# Tuning a minibinder against ribonuclease VapC

The target is the bacterial ribonuclease VapC.

Target sequence: MDDNALFVDTNVLVYANIGEAPLHTQALGKLKVARQQGRALWISRQILREFAAVRSRPQPFAHAATPEIIVQRLRYFEEHFEVADDTGAVAEHLQALMTDFSIGGKQVHDANIVATMMAVGVPALLTHNVTDFKRFENYISIESIT

Starting binder: GAEKRYQQFIDDAIAEIKRMKAAGATQDEIQAWIDRAIADFERDHGMSPEDQSDAEFMLWLAKTSPK

Predicted complex (target, then binder):
Amino acid sequence: MDDNALFVDTNVLVYANIGEAPLHTQALGKLKVARQQGRALWISRQILREFAAVRSRPQPFAHAATPEIIVQRLRYFEEHFEVADDTGAVAEHLQALMTDFSIGGKQVHDANIVATMMAVGVPALLTHNVTDFKRFENYISIESIT
Amino acid sequence: GAEKRYQQFIDDAIAEIKRMKAAGATQDEIQAWIDRAIADFERDHGMSPEDQSDAEFMLWLAKTSPK
């Protein structure tokens, strides 16, 4: 377990990748600080899929990326981040979170991020959506990009 | 086309960063190389603001990755 590791939420990757994004400077700045502090940066197969989905559609601040660009970016992220797999241990943590909280609908995806963090022992999440993760603050530390 | 040229630039730059790291280059030396590589590509082919931001992020990530 790496007590200093940092899990990077999808919105942070999207904002850091796109200079015209309104929180680009904040997202990129937080990642730079984390690297300067020697923190291992983690993502998961879920984060990669979510990134691909977001970048395949137009954003207010960016055109949709082509499939070829998206695939190449996923390869770069896999090469340069620690990547958590969707294992049986993740599923067990998710099921426990669902029984312990009133988790439904799209909230299951956020709970799965927390379950992944628990399975690989990453204690902190960097995200813009602090509100969406606040219920899990007894399990993880939540770091905002703002 | 232009998209393939840009993607090949990123692939080639990441490979060079890995080689420089393996050879013991410092972070400052690698960053100086990155800055020159981006400037050269922009001079020779142009580079949209979106591509410049993308390149700065991707090459920074490769430079600072422990892998």

Every structure here is predicted, and every effect on binding is computed from those models rather than measured.

## Round 1: Y6→F, I14→F, D54→P, L61→Y

In the binder's first helix, Y6 grazes target R73, and I14 rests against target Y76 and H80. In its third helix, D54 bonds to target N17 and R73, while L61 nestles among target F77, H80 and F81.

Together, the swaps are predicted to destabilize the complex severely, leaving no reliable binding pose. Proline may disrupt the helix, but no single swap can be blamed.

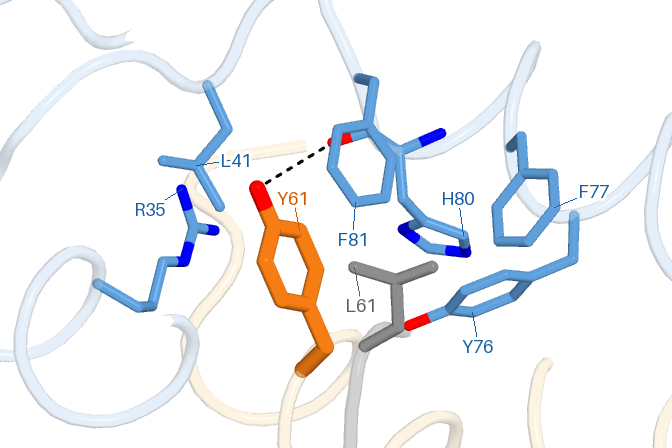
L61→Y near target F77, H80 and F81, with the old side chain gray, the new one orange and target residues blue. In every panel, a dashed line is a polar contact in that particular model; the text follows the consensus of the predictions, so the two can differ.

## Round 2: Q7→N

Binder Q7, in helix 1, meets target Q72 through packing and a backbone hydrogen bond, and also hydrogen-bonds to target R73.

The shorter amide is predicted to stabilize the complex, making this the current lead. N7 keeps the Q72 contacts but drops the R73 bond, so the contacts don't readily explain the gain.

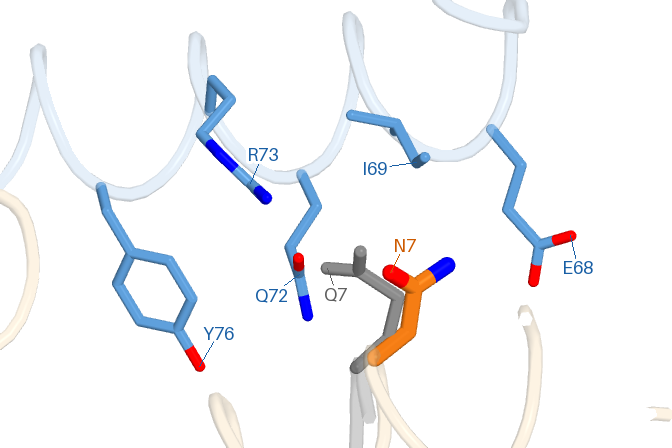
Q7→N beside target Q72 and R73.

## Round 3: D54→N

Binder D54 forms a hydrogen bond with target N17 and a salt bridge with target R73.

The prediction is a less stable complex. N54 hydrogen-bonds to both partners, but a neutral amide cannot form a salt bridge, which suggests that the negative charge matters.

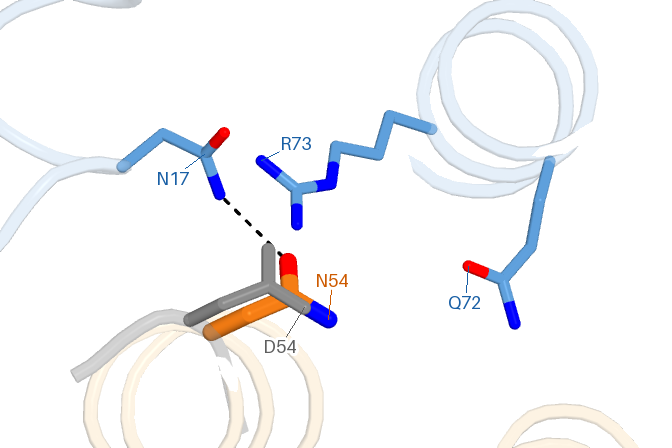
D54→N with target N17 and R73.

## Round 4: E3→M, F57→W, M58→L, K67→R

Binder E3, in helix 1, touches target T66 and I69. On helix 3, F57 fills a largely nonpolar pocket including target A16, L28 and F77, while M58 meets target R73, Y76 and F77. The binder's last residue, K67, hydrogen-bonds to the target backbone at E78, E79 and F81.

This set is predicted to destabilize the complex. W57 gains a hydrogen bond to target N17 and R67 a salt bridge to target E82, but M3 loses T66 and L58 loses F77. Those losses may outweigh the gains.

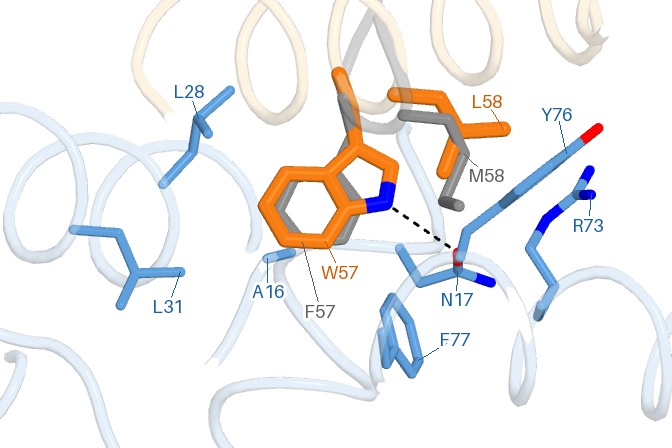
F57→W and M58→L among target N17, L28, Y76 and F77.

## Round 5: S65→D

S65, in the binder's tail, leans on target H80.

Predicted stability is essentially unchanged, so serine stays. D65 adds a hydrogen bond to H80, perhaps offset by binder K67 losing some of its hold on target E78 and E79.

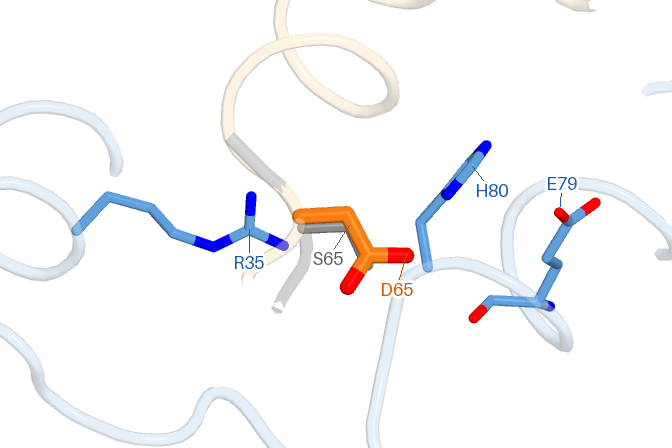
S65→D next to target E79 and H80.

## Round 6: I14→Y

Binder I14 lies against the rings of target Y76 and H80.

Tyrosine is predicted to destabilize the complex. It keeps both neighbors, yet binder K67 loses its bonds to the backbone of target E78 and E79. The rigid ring may be nudging the tail aside.

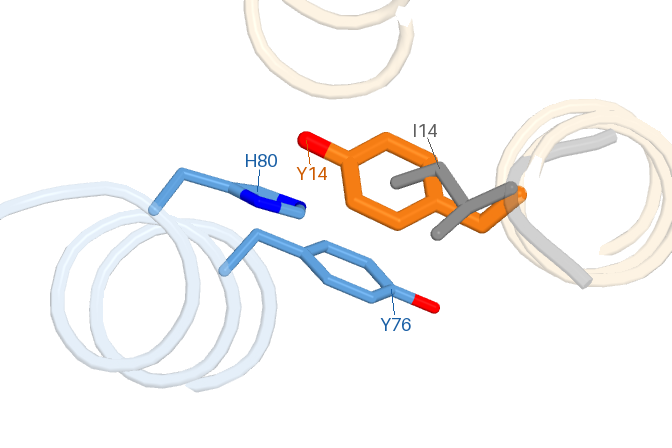
I14→Y against target Y76 and H80.

## Round 7: I10→K, D11→M, D54→E, F57→W

On binder helix 1, I10 touches target Q72 and Y76, while D11 hydrogen-bonds to both and pairs with target R75. Binder D54 holds target N17 and R73, and F57 occupies its pocket.

A large predicted destabilization follows, with no convincing pose. Putting charge at a nonpolar contact while removing D11's polar bonds is a plausible cause, though the effects can't be separated.

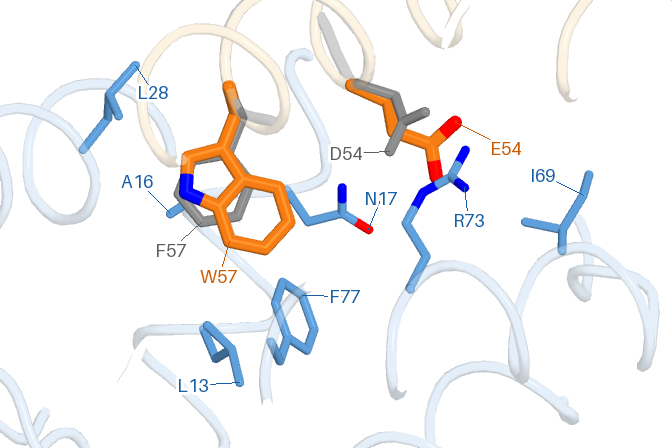
F57→W and D54→E, laid onto the earlier design's pose, near target N17, L28 and R73.

## Round 8: I14→W

The current lead still has I14 against target Y76 and H80.

With tryptophan, the modelled complex is less stable. W14 hydrogen-bonds to target E79 but leaves H80, and binder T64 loses its bond to target R35. As with tyrosine, a bulky ring seems to disturb contacts elsewhere.

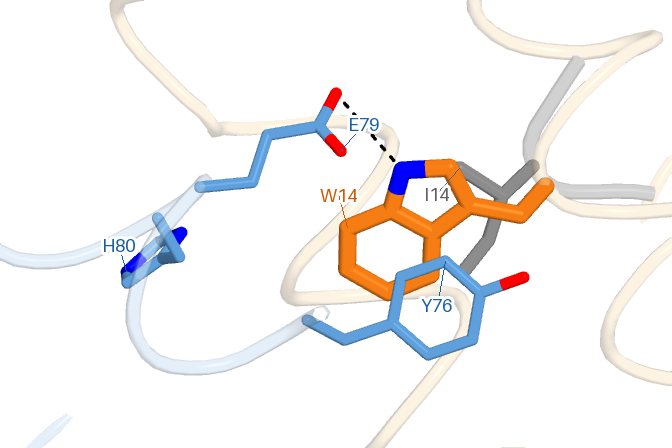
I14→W with target Y76, E79 and H80.

## Round 9: I10→V, F57→H, L61→A, K67→G

Binder I10 contacts target Q72 and Y76, binder F57 and L61 flank target F77, and binder K67 grips the target backbone.

These swaps are predicted to destabilize the complex greatly, and no dependable pose emerges. Shedding so much nonpolar surface along with the tail's bonds probably leaves too little to seat the binder.

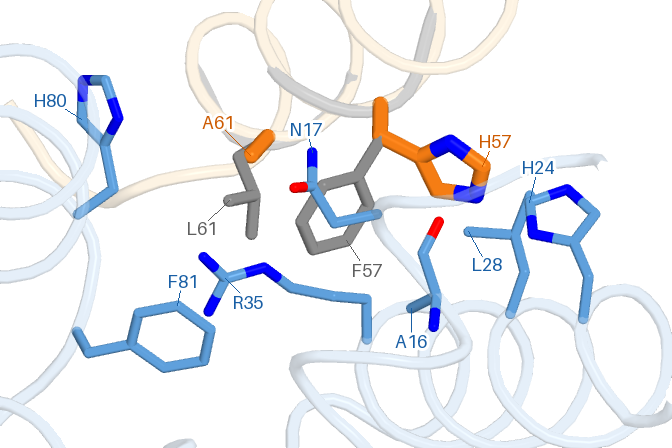
F57→H and L61→A, laid onto the earlier design's pose, near target L28, H80 and F81.

## Round 10: G1→S, N7→F, D54→E, K67→R

At the binder's tip, G1 makes no lasting contact. N7 meets target Q72, D54 bonds to target N17 and R73, and K67 holds the backbone around target E79.

Predicted stability falls. E54 forms salt bridges with target R55 and R73, and R67 with target E82, but the earlier hydrogen bonds from binder positions 7, 54 and 67 vanish. The new charge pairs may not repay that loss.

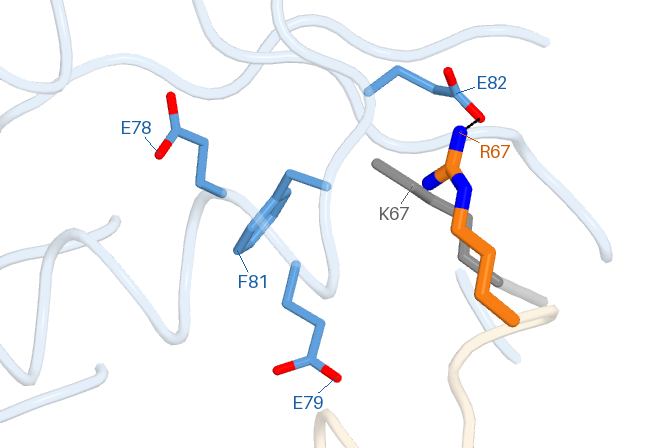
K67→R beside target E78, E79, F81 and E82.

## Round 11: F57→V

Binder F57 is surrounded by target L13, A16, N17, L28, L31 and F77.

This swap alone is predicted to destabilize the complex sharply. Valine reaches only L28. Being nonpolar is apparently insufficient without the size to fill the pocket.

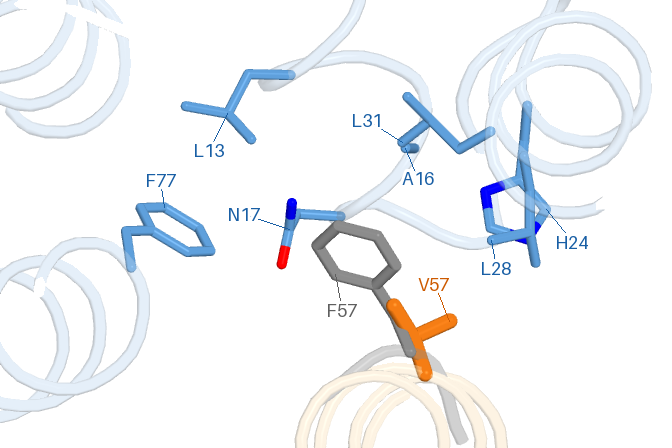
F57→V among target A16, L28, L31 and F77.

## Round 12: I10→R

Binder I10 presents a hydrocarbon surface to target Q72 and Y76.

Arginine makes the predicted complex far less stable. That packing disappears, and R10 ends up near target R73, where the positive charges likely repel.

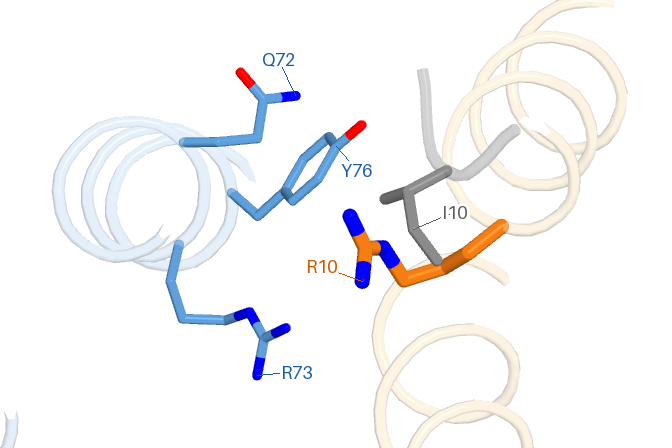
I10→R near target Q72, R73 and Y76.

## Round 13: F57→T

The ring of binder F57 spans the pocket from target A16 to L31 and F77.

Threonine is predicted to destabilize the complex strongly. It hydrogen-bonds to the A16 backbone but gives up the ring's packing. As with valine, an underfilled pocket is the likely cost.

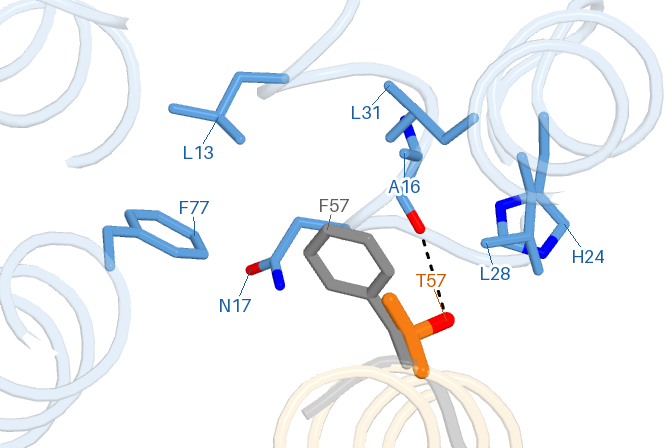
F57→T with target A16, N17, L28 and F77.

## Round 14: K67→A

Binder K67 reaches from the tail to the backbone of target E78, E79 and F81.

Trimming it is predicted to destabilize the complex. Alanine makes no lasting contact and the other contacts hold, suggesting that lysine's long, charged side chain helps fasten the tail.

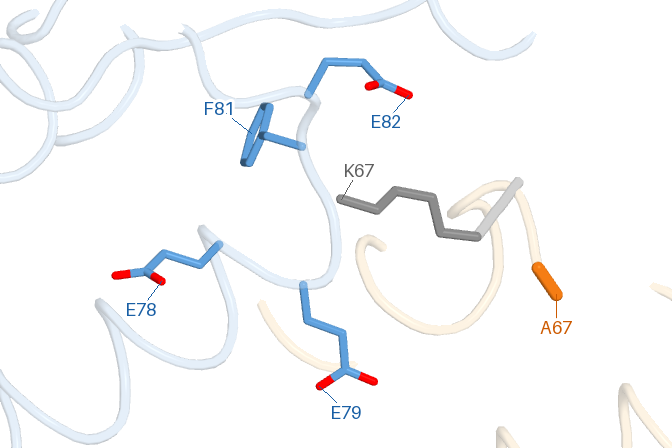
K67→A beside target E78, E79 and F81.

## Round 15: D11→E, I14→L, S53→N, M58→E

Binder D11 and I14 both engage target Y76. On helix 3, S53 brushes target N17 and G19, and M58 covers target R73, Y76 and F77.

Computed stability drops steeply, with no trustworthy pose to inspect. Burying glutamate against aromatic rings could be costly, but that swap isn't tested alone.

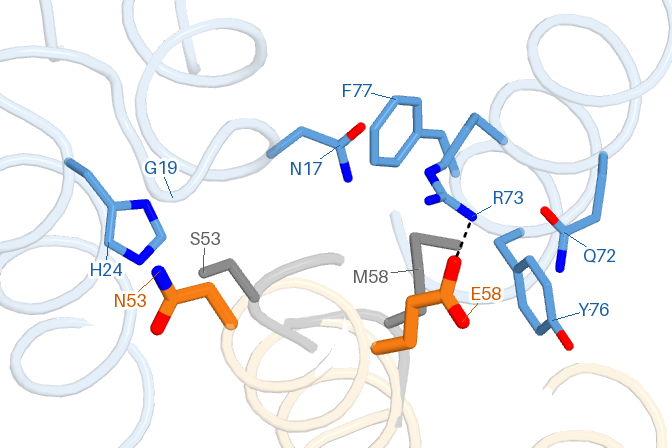
M58→E and S53→N near target N17, G19, Y76 and F77.

## Round 16: I14→M, D54→E, M58→F, K67→R

Binder I14 touches target Y76 and H80, and D54 bonds to target N17 and R73. M58 lies over target R73, Y76 and F77, while K67 holds the target backbone.

The combination is predicted to stabilize the complex, and all four swaps enter the current lead. M14 keeps Y76, E54 preserves the hydrogen bond and salt bridge, and F58 adds N17 to methionine's contacts. R67 pairs with target E82 while bonding to the backbone of target E79 and F81.

Fuller aromatic packing may help, but the credit can't be divided. E54 and R67 also appear in losing sets, so their context seems to matter.

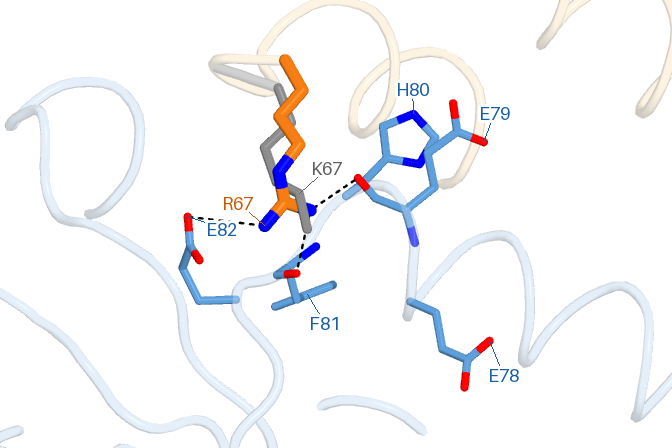
K67→R with target E79, F81 and E82.

## Round 17: I10→L

In the current lead, binder I10 sits against target Y76.

Leucine brings a further predicted stabilization and is carried forward. It touches the same residue, so the contacts offer no explanation, although leucine generally suits a helix better than isoleucine does.

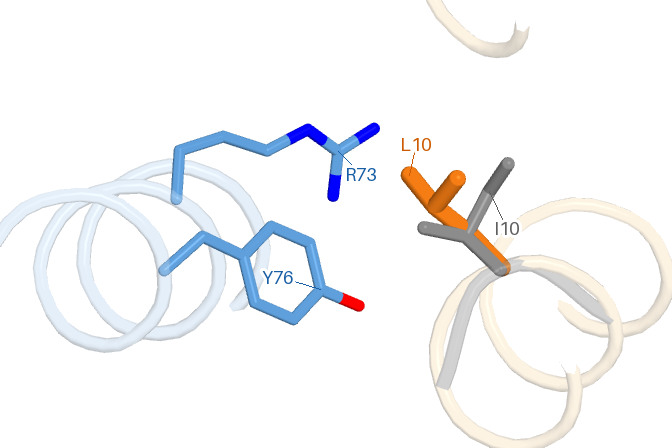
I10→L beside target R73 and Y76.

## Round 18: W60→Y

W60, on binder helix 3, stretches across target L28, L31, K32 and R35.

The modelled complex is about equally stable, and tryptophan stays. Y60 leaves the leucines but hydrogen-bonds to the K32 backbone, possibly an even trade.

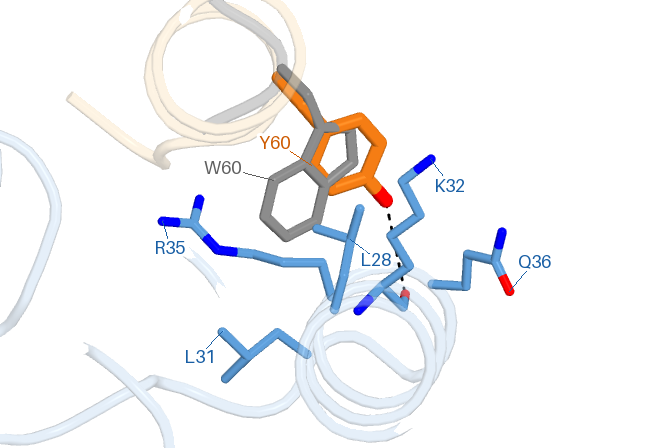
W60→Y along target L28, L31, K32 and R35.

## Round 19: N7→Y

Binder N7 now touches target I69 and hydrogen-bonds with target Q72 and R73.

The swap is predicted to destabilize the complex. Y7 retains only Q72, and binder E50 loses its contacts with the target loop from I18 to E20. The larger side chain may shift how the binder sits.

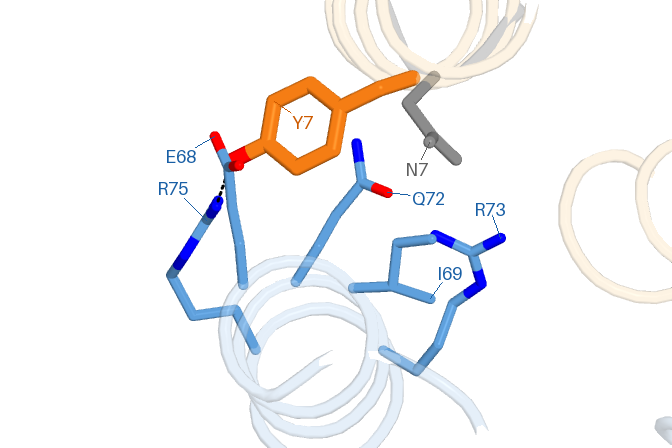
N7→Y near target I69, Q72 and R73.

## What VapC wants from a binder

The best design comes from round 17 and carries Q7→N, I10→L, I14→M, D54→E, M58→F and K67→R. Its complex is confidently modelled and predicted to be far more stable than the starting one.

Final binder: GAEKRYNQFLDDAMAEIKRMKAAGATQDEIQAWIDRAIADFERDHGMSPEDQSEAEFFLWLAKTSPR

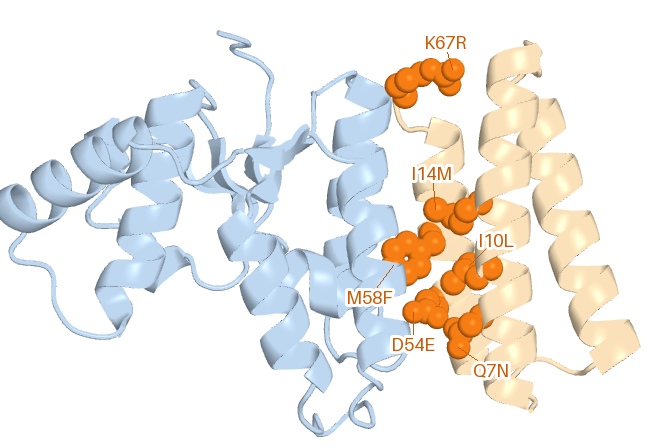
The final complex, with the target pale blue, the binder pale orange and side chains that differ from the start as orange spheres.

The predictions favor large nonpolar side chains on binder helix 3. The clearest case is F57, in the pocket formed by target A16, N17, L28 and F77. Alongside it, binder F58 and L61 cover the aromatic patch of target Y76, F77, H80 and F81, while position 60 accepts tryptophan or tyrosine. On helix 1, leucine at 10 is favored against target Y76, and flexible methionine is accommodated at 14.

Around this core, the models prefer an acid at binder position 54 to pair with target R73, and a compact asparagine at 7. At 67, lysine outperforms alanine, though the arginine there shows no steady contact in the final model.

The predictions argue against small residues at binder position 57, positive charge at 10, loss of the charge at 54, and bulky rings at 7 or 14.